Antibody variants against a bacterial molybdopterin synthase sulfur carrier subunit

How does an antibody cover a surface where greasy side chains lie right beside amides and charges? Burying the greasy part is generally favorable, but each polar group that loses its water needs a new partner. That is the problem at this site on a bacterial molybdopterin synthase sulfur carrier subunit. Every structure and binding outcome here is computed rather than measured.

Our target is: MKLRILFFASLRDASGVGEKQMDVEPGQSVADLWQGVSAGFEQLPAKVLCAVNQEYVDNDYLLQEGDIEVAFFPPVTGG

We start from these antibody variable domains: VH: QVQLVQSGAEVKKPGASVKVSCKAFGYDFTFRYMHWVRQAPGQGLEWVGWIYPLAGVTNYAQKFQGRVTMTRDTSISTAYMELSRLRSDDTAVYYCARPGKGTNRVSIWGQGTMVTVSS VL: DIQMTQSPSSVSASVGDRVTIACRASESIDKGVNWYQQRPGKAPQLLIYAASNLQSGVPSRFSGSGSGTDFTLTINSLQPEDFATYYCQQVYTTPRTFGGGTKLEIK

This is the structural model for those sequences.
């Protein structure tokens, strides 16, 4: 399936990429997706906040048919 | 059961600012984007931007960049849109809206807030 | 920004008629189109998502079609409650641009 992968805030700044499209197999976790797309960028954190179709997901969420966008945000600090 | 309730109508003079609120009920406010859309009298819909309340991250239409600020208070499940340096063509109904569960399609709308800018 | 050109800007029709409303994107947006109905004095309501899927609770007389740049909303057998303004919206990318609207009036 085709996904839009969006990088926001410091993730966009550090990667130089705001958006990319990828073919992704259903059943892949969001954590695995992040690991793949963040490879080669040492300044990107290992752990990020994720939204799928503009809704929060845990990092272990498994991508499904009907998912069309995945957004990555820096971890919440403080709080 | 999901509901978005907006603040009341506002009358402002040119050059002032307005802050519209949108209180969320029936879901975890931090887990979904909140969109803002406006409609001038007798005209069509115009997308203003969104905020993701969990991360506090915003995205604005270029037309509004520099004049709009979207914020939230997660302790009261409320999103805000502030528009500064108002001019008469900012007169519109302002809606907050959110995506439906499991989708990125906006399907739940607030009742709208009329903002009138006149001298 | 992706421009959404909606036509016609208005249409007069009778109860029982079939109406087709068109929306064209300035560049390919795949199936990234939503359709909304707005009755006077009310907030918009989602009718169709991903070009052709009915939102829950929407009557089957509404249908959407298209992919790429050309999209249509069709209303079969108009009912009195269908006289409203209709908007397409591209949701493929930011900003999420609306079409100019189509006002559907009683003939």
């Amino acid at each position: 399936m085709k996904l839009r992968i969006l990088f926001f805030a410091s993730l966009r700044d550090a990667s130089g990429v705001g958006e990319k499209q990828m073919d992704v197999e259903p059943g892949q976790s969001v954590a695995d997706l992040w690991q793949g797309v963040s490879a080669g960028f040492e300044q990107l954190p290992a752990k990020v906040l994720c939204a799928v179709n503009q809704e929060y997901v845990d990092n272990d969420y498994l991508l499904q048919e009907g998912d069309i966008e995945v957004a990555f945000f820096p971890p919440v600090t403080g709080g | 059961q999901v509901q978005l309730v907006q603040s009341g109508a506002e009358v402002k003079k040119p050059g002032a600012s307005v802050k519209v609120s949108c209180k969320a009920f029936g879901y975890d406010f931090t887990f979904r984007y909140m969109h803002w859309v406006r409609q001038a009298p007798g005209q069509g819909l115009e997308w203003v931007g969104w905020i993701y309340p969990l991360a506090g991250v915003t995205n604005y239409a270029q037309k509004f960049q520099g004049r709009v600020t979207m914020t939230r208070d997660t302790s009261i499940s409320t999103a805000y849109m502030e528009l500064s340096r108002l001019r008469s063509d900012d007169t519109a109904v302002y809606y907050c809206a959110r995506p439906g569960k499991g989708t990125n399609r906006v399907s739940i709308w607030g009742q709208g807030t009329m903002v009138t800018v006149s001298s | 920004d992706i421009q959404m050109t909606q036509s016609p800007s208005s249409v007069s029709a009778s109860v029982g008629d079939r109406v087709t409303i068109a929306c064209r994107a300035s560049e390919s947006i795949d199936k990234g189109v939503n359709w909304y109905q707005q009755r006077p004095g009310k907030a918009p309501q989602l009718l169709i998502y991903a070009a052709s899927n009915l939102q829950s609770g929407v009557p089957s007389r509404f249908s959407g079609s298209g992919s790429g740049t050309d999209f249509t909303l069709t209303i079969n057998s108009l009912q009195p409650e269908d006289f409203a303004t209709y908007y397409c919206q591209q949701v493929y990318t930011t900003p999420r641009t609306f079409g100019g609207g189509t006002k559907l009036e009683i003939k």

Numbering runs sequentially along each chain, without an antibody numbering scheme. Antibody residues are labeled heavy or light. The target's strands present Phe8, Leu49, Ala51 and Phe73, along with charged Arg4 and Glu69, while a loop carries Asn53, Gln54, Glu55 and Tyr56. Each round mutates the current lead, meaning the best design so far, and is judged against it.

1. Heavy Tyr33Lys, in CDR-H1, is predicted to be severely damaging. The tyrosine rests against target Gln54 and Phe73, and its backbone hydrogen-bonds to that of Gln54. The lysine variant cannot be placed reliably. A flexible, charged chain is probably a poor substitute for a ring beside phenylalanine.

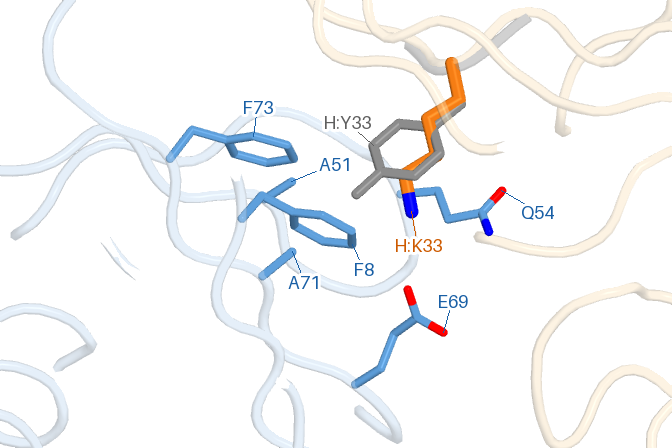
Heavy Tyr33Lys is laid onto the earlier pose near target Gln54 and Phe73, with the old side chain gray, the new one orange and target residues blue. Throughout, dashed lines are the polar contacts of just the one model drawn; the description keeps to bonds found in a majority of the models.

2. Heavy Ala55Val, in CDR-H2, is predicted to be tolerated. Both side chains touch target Phe73. Nearby, heavy Tyr52 gains contact with target Ala51 while heavy Leu54 loses target Leu49, changes that may cancel. We keep the starting design.

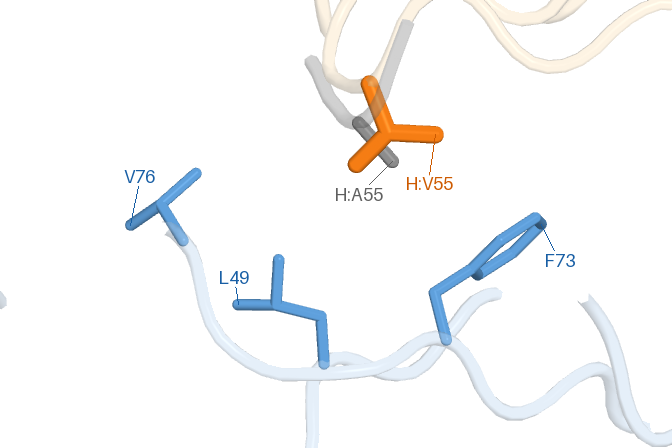
Heavy Ala55Val appears with target Leu49, Phe73 and Val76.

3. With heavy Pro99Ser and heavy Asn104Val, both in CDR-H3, predicted binding is far weaker. The proline lies against target Gln54. The asparagine touches target Asn53, Gln54 and Ile68, hydrogen-bonding to Glu69 and, backbone to backbone, to Asn53. No dependable arrangement emerges for the variant. Valine's side chain cannot hydrogen-bond, but either mutation could be responsible.

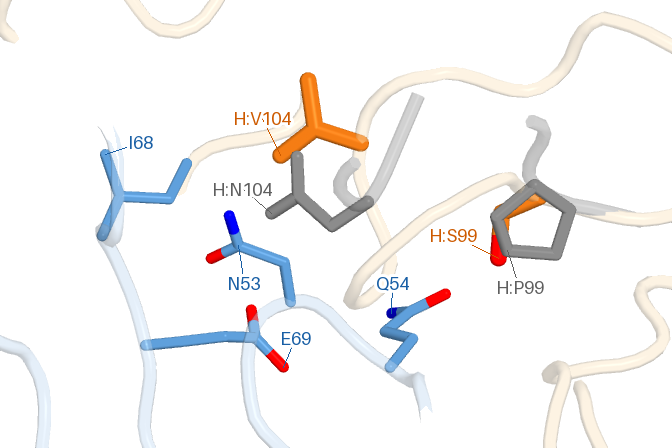
Heavy Pro99Ser and Asn104Val are overlaid on the earlier pose beside target Asn53, Gln54, Ile68 and Glu69.

4. Heavy Pro99Ile is predicted to be highly damaging. Proline's fit against target Gln54 gives way to an uncertain complex. Since isoleucine is also nonpolar, the position seems to need more than greasiness, perhaps proline's compact shape or its restraint on the backbone.

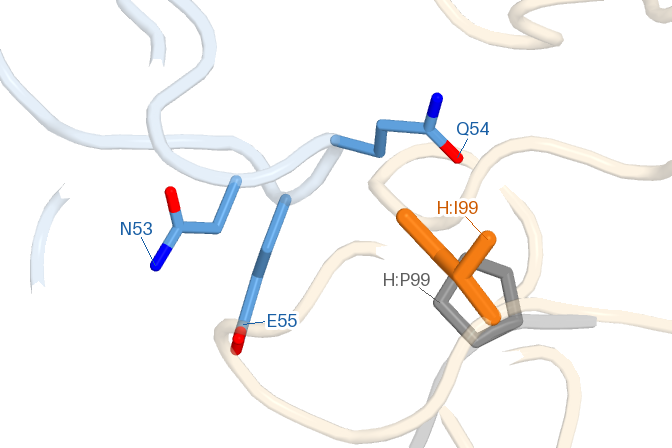
Heavy Pro99Ile is set on the earlier pose near target Asn53, Gln54 and Glu55.

5. Heavy Gly102Glu, in CDR-H3, makes predicted binding weaker. The glycine backbone hydrogen-bonds to target Glu55, while the variant's contacts are unresolved. Glutamate may repel that acidic neighbor, or disfavor a bend that glycine allows.

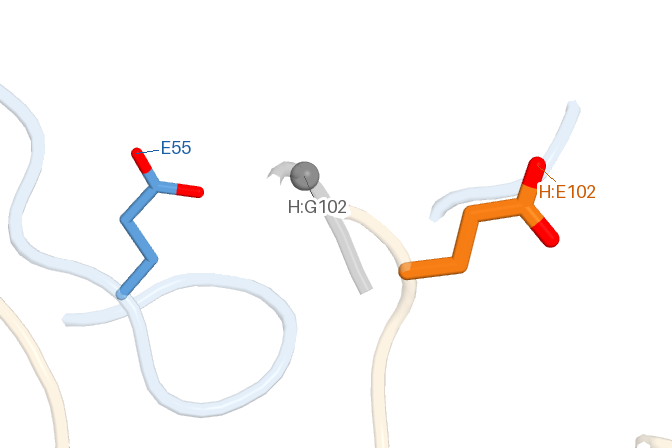
Heavy Gly102Glu is superimposed on the earlier pose beside target Glu55.

6. Heavy Phe31Ile in CDR-H1 and heavy Leu54Met in CDR-H2 are together predicted to be damaging. Both original residues lean on target Tyr56. The phenylalanine also shares a backbone hydrogen bond with it, and the leucine reaches target Leu49. Packing around that tyrosine may suffer, but the new geometry is uncertain and we cannot divide the blame.

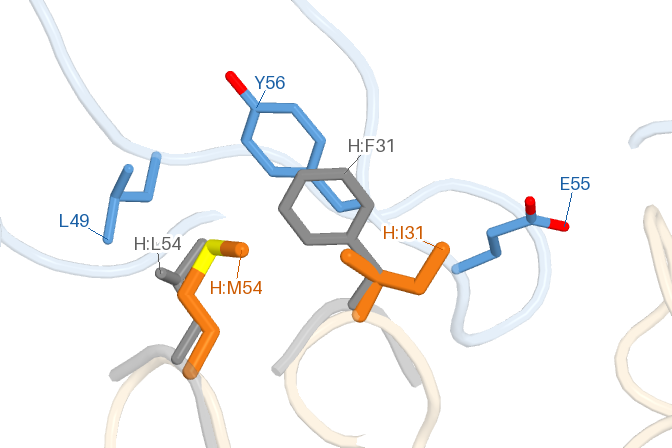
Heavy Phe31Ile and Leu54Met appear with target Leu49, Glu55 and Tyr56.

7. For heavy Leu54Trp, predicted binding is much weaker. Leucine fits against target Leu49 and Tyr56, whereas the tryptophan variant has no trustworthy placement. The double ring is plausibly too bulky for this spot.

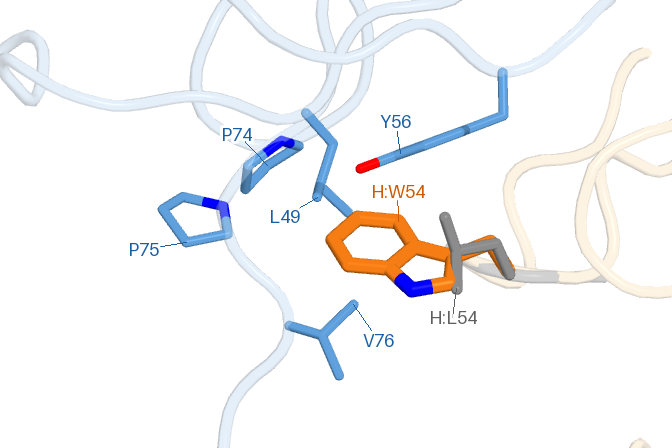
Heavy Leu54Trp is laid onto the earlier pose near target Leu49, Tyr56 and Val76.

8. Heavy Tyr52Phe, in CDR-H2, is predicted to be advantageous. Tyrosine contacts target Phe73, and phenylalanine keeps that contact while adding target Ala51 and Tyr56. Heavy Trp50 now reaches Phe73 too, although heavy Asn104 loses its backbone bond to target Asn53. Shedding the hydroxyl probably lets the ring settle into nonpolar surroundings. This becomes the current lead.

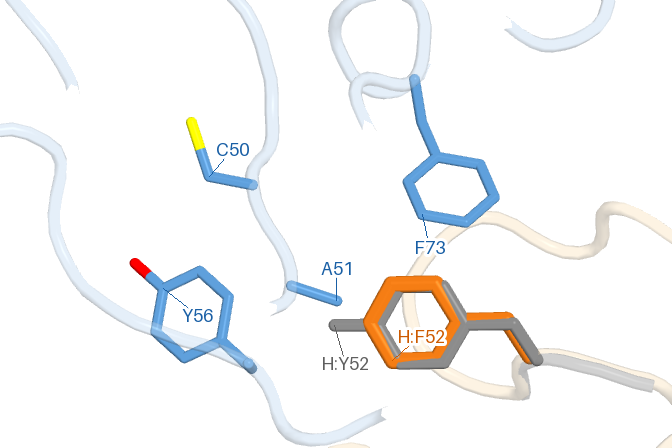
Heavy Tyr52Phe is shown among target Ala51, Tyr56 and Phe73.

9. Heavy Phe31His leaves predicted binding about the same. Histidine preserves both the packing and the backbone hydrogen bond with target Tyr56, suggesting that a more polar ring can do the same job. The current lead stands.

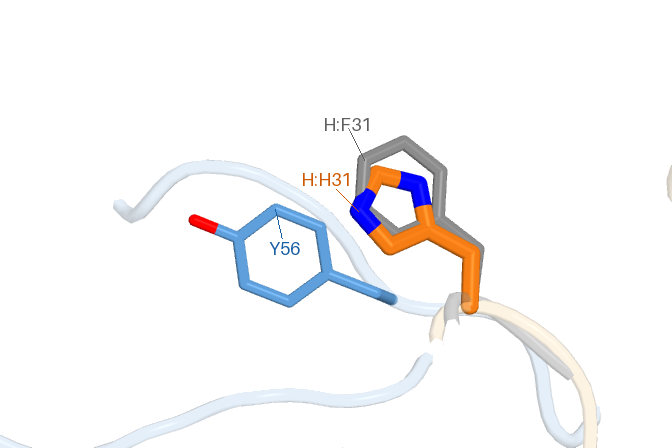
Heavy Phe31His appears beside target Tyr56.

10. Heavy Tyr33Ser is predicted to be very damaging. The ring that covers target Gln54 and Phe73 is gone, and no clear binding mode remains. Serine retains a hydroxyl but is presumably too short to span those residues.

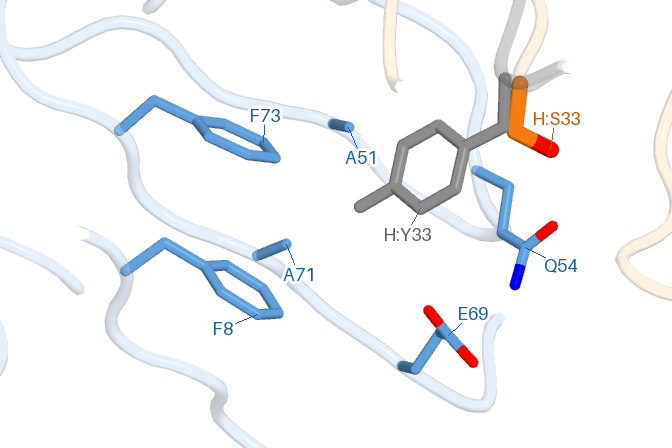
Heavy Tyr33Ser is overlaid on the earlier pose near target Gln54 and Phe73.

11. With heavy Trp50Ile, in CDR-H2, predicted binding is far weaker. Tryptophan lies across target Phe8 and Phe73, while isoleucine's contacts cannot be assigned. A smaller, branched chain likely cannot cover this aromatic patch as a broad, flat ring does.

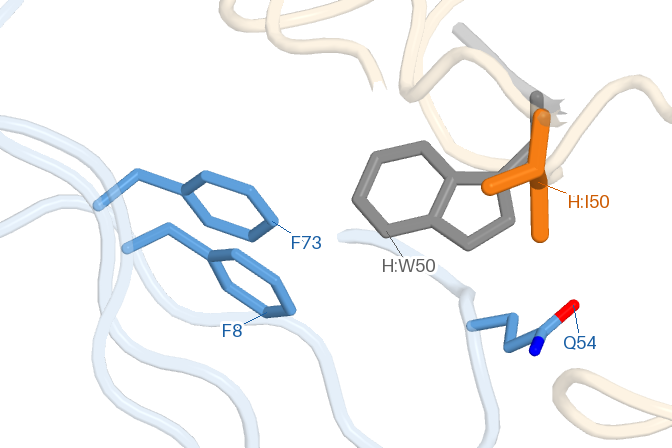
Heavy Trp50Ile is set on the earlier pose with target Phe8, Gln54 and Phe73.

12. Heavy Tyr33Ile makes predicted binding much weaker. The current lead has its tyrosine on target Gln54 and Phe73, but this variant finds no convincing fit. Hydrophobicity alone apparently cannot replace the ring's shape and reach.

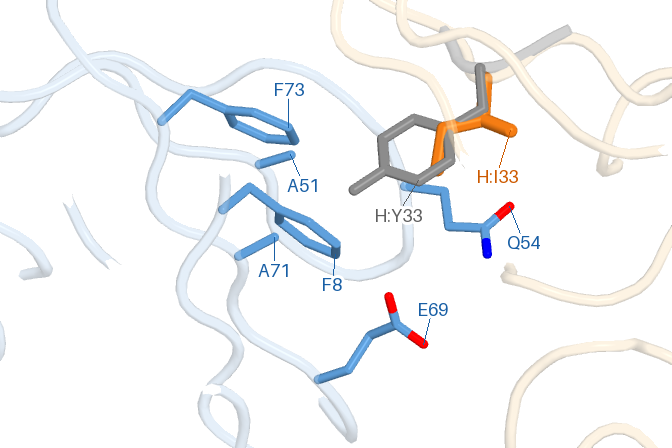
Heavy Tyr33Ile is superimposed on the earlier pose near target Gln54 and Phe73.

13. Light Arg96Tyr, in CDR-L3, is predicted to be advantageous. Old and new side chains alike only graze target Gln54 and Glu69, so these contacts do not explain the gain. In the starting design, the arginine forms a salt bridge with Glu69 but also sits near target Arg4. With that bridge already faded, removing the positive charge may relieve repulsion at little cost. We carry this mutation forward.

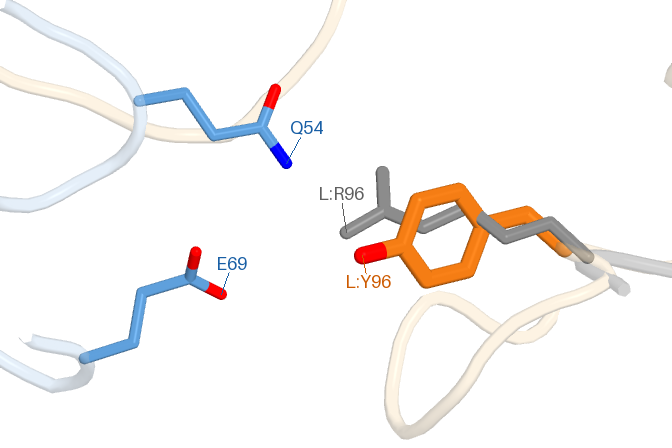
Light Arg96Tyr appears with target Gln54 and Glu69.

14. When heavy Phe31His is paired with heavy Thr103Ser in CDR-H3, predicted binding is stronger. Histidine maintains the packing and backbone bond with target Tyr56. Threonine brushes target Asn53, and serine brushes target Ile68 as well, which explains little. Histidine alone is neutral in round 9, but on an earlier lead, and serine is never tested alone. We credit the pair, and both enter the current lead.

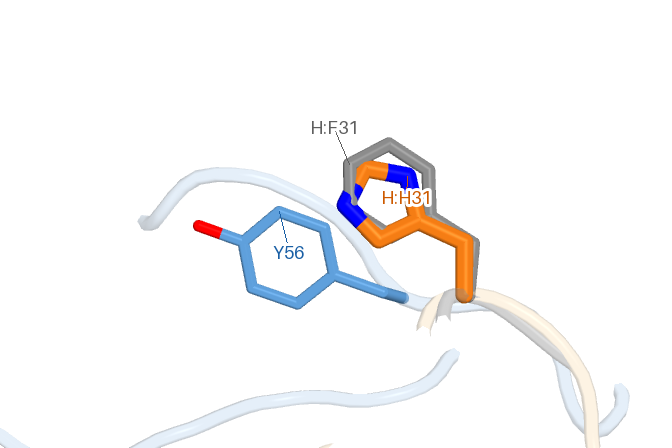
Heavy Phe31His is shown next to target Tyr56.

15. Heavy Asp28Thr, in CDR-H1, is predicted to be tolerated. Neither residue makes lasting contact with the target, which probably explains why losing the charge matters so little. The aspartate stays.

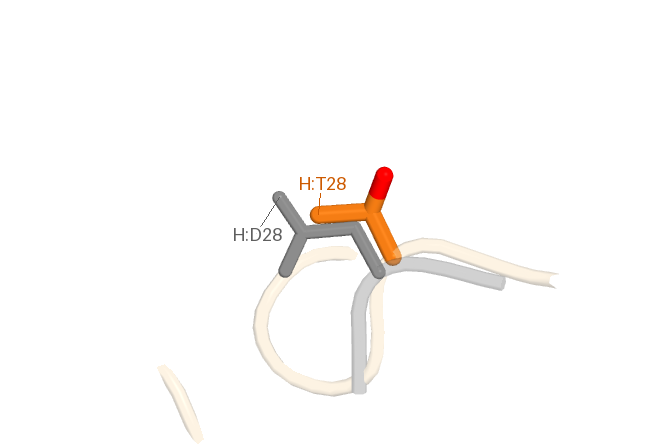
Heavy Asp28Thr is shown with no target residue close enough to draw.

16. Heavy Pro99Arg is predicted to be severely damaging. Proline's contact with target Gln54 disappears, and arginine finds no stable partner on the target. Heavy Asn104 also loses its packing on Gln54 and its hydrogen bond to target Glu69, while heavy Phe52 parts from target Ala51. Taken with rounds 3 and 4, this suggests that proline holds CDR-H3 in shape for its neighbors.

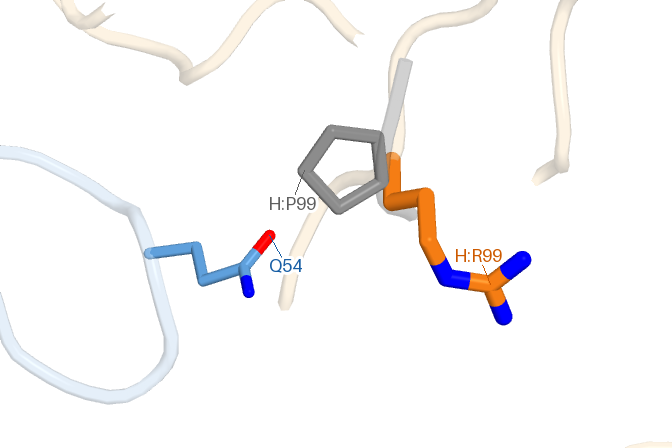
Heavy Pro99Arg appears with target Gln54.

17. For heavy Tyr33Gln with heavy Ala55Val, predicted binding is far weaker. Glutamine keeps the backbone bond and packing with target Gln54, but loses target Ala51 and Phe73, which tyrosine touches in the current lead. Valine, like alanine, meets Phe73, and heavy Ser103 gains a hydrogen bond to the backbone of target Gly66. Since valine alone is tolerated in round 2, the missing ring is the likelier cause, though this round does not isolate it.

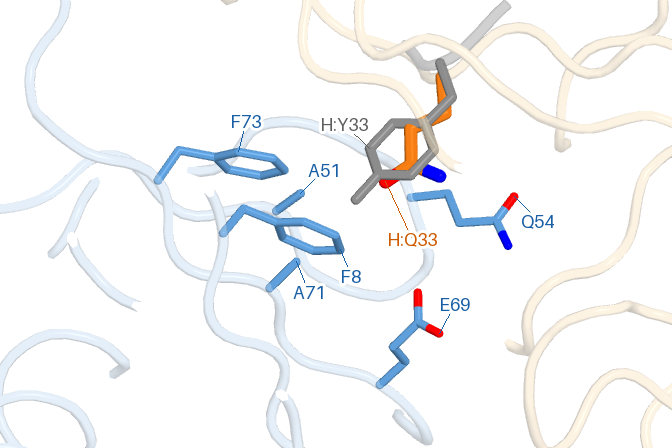
Heavy Tyr33Gln is shown among target Ala51, Gln54 and Phe73.

18. Heavy Phe52Arg and heavy Asn59Asp, both in CDR-H2, are predicted to be highly damaging. The phenylalanine nestles among target Ala51, Tyr56 and Phe73, while the asparagine only skims target Phe8. The variant's position is uncertain. Burying arginine's charge is a plausible cost, but neither mutation is tested separately.

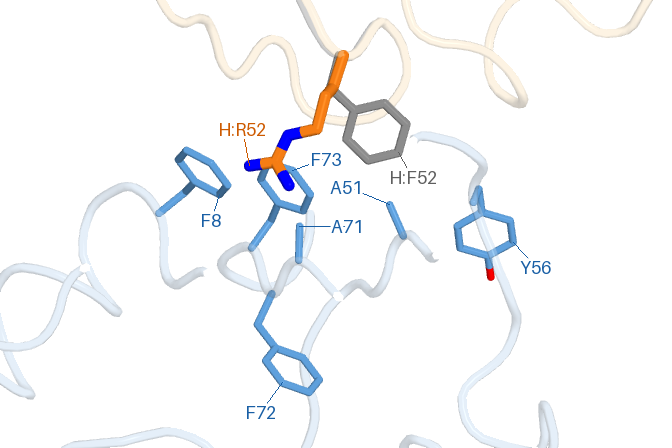
Heavy Phe52Arg is laid onto the earlier pose near target Ala51, Tyr56 and Phe73.

The best design overall comes from round 14, carrying heavy Phe31His, Tyr52Phe and Thr103Ser with light Arg96Tyr. Its predicted binding is far stronger than the starting design's, and its interface is modelled with confidence.

Its sequence is: VH: QVQLVQSGAEVKKPGASVKVSCKAFGYDFTHRYMHWVRQAPGQGLEWVGWIFPLAGVTNYAQKFQGRVTMTRDTSISTAYMELSRLRSDDTAVYYCARPGKGSNRVSIWGQGTMVTVSS VL: DIQMTQSPSSVSASVGDRVTIACRASESIDKGVNWYQQRPGKAPQLLIYAASNLQSGVPSRFSGSGSGTDFTLTINSLQPEDFATYYCQQVYTTPYTFGGGTKLEIK

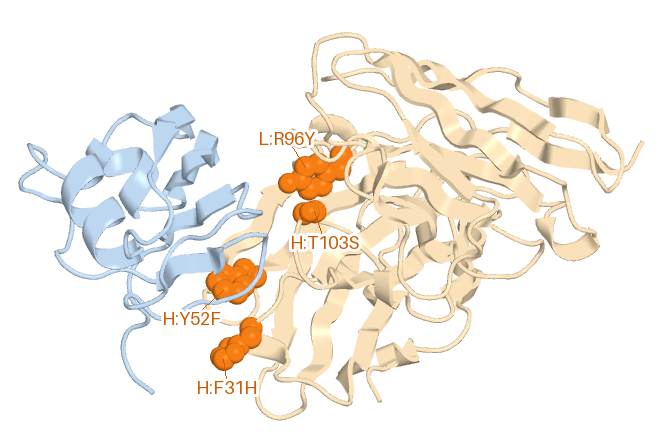
The final complex shows the target in pale blue and the antibody in pale orange, with side chains that differ from the start as orange spheres.

So what does this target want? Over its nonpolar patch around Phe8, Ala51 and Phe73, the predictions favor aromatic rings: heavy Tyr33, Trp50 and Phe52, the last without a hydroxyl. Beside target Tyr56, they favor leucine over tryptophan at heavy 54 and accept either phenylalanine or histidine at heavy 31. Heavy 55 accepts alanine or valine.

Along the polar loop, they favor keeping heavy Pro99 and Gly102, with serine at heavy 103 when histidine is at heavy 31. The final model also supplies polar partners, though most are not tested individually. Heavy His35 and light Tyr96 hydrogen-bond to target Gln54, heavy Arg32 pairs with target Glu55, heavy Asn104 bonds to target Glu69, and light Tyr92 and Thr93 engage target Arg4.

The predictions argue against replacing the central rings with small or charged side chains, giving up the CDR-H3 proline, or placing like charges near target Glu55 and Arg4.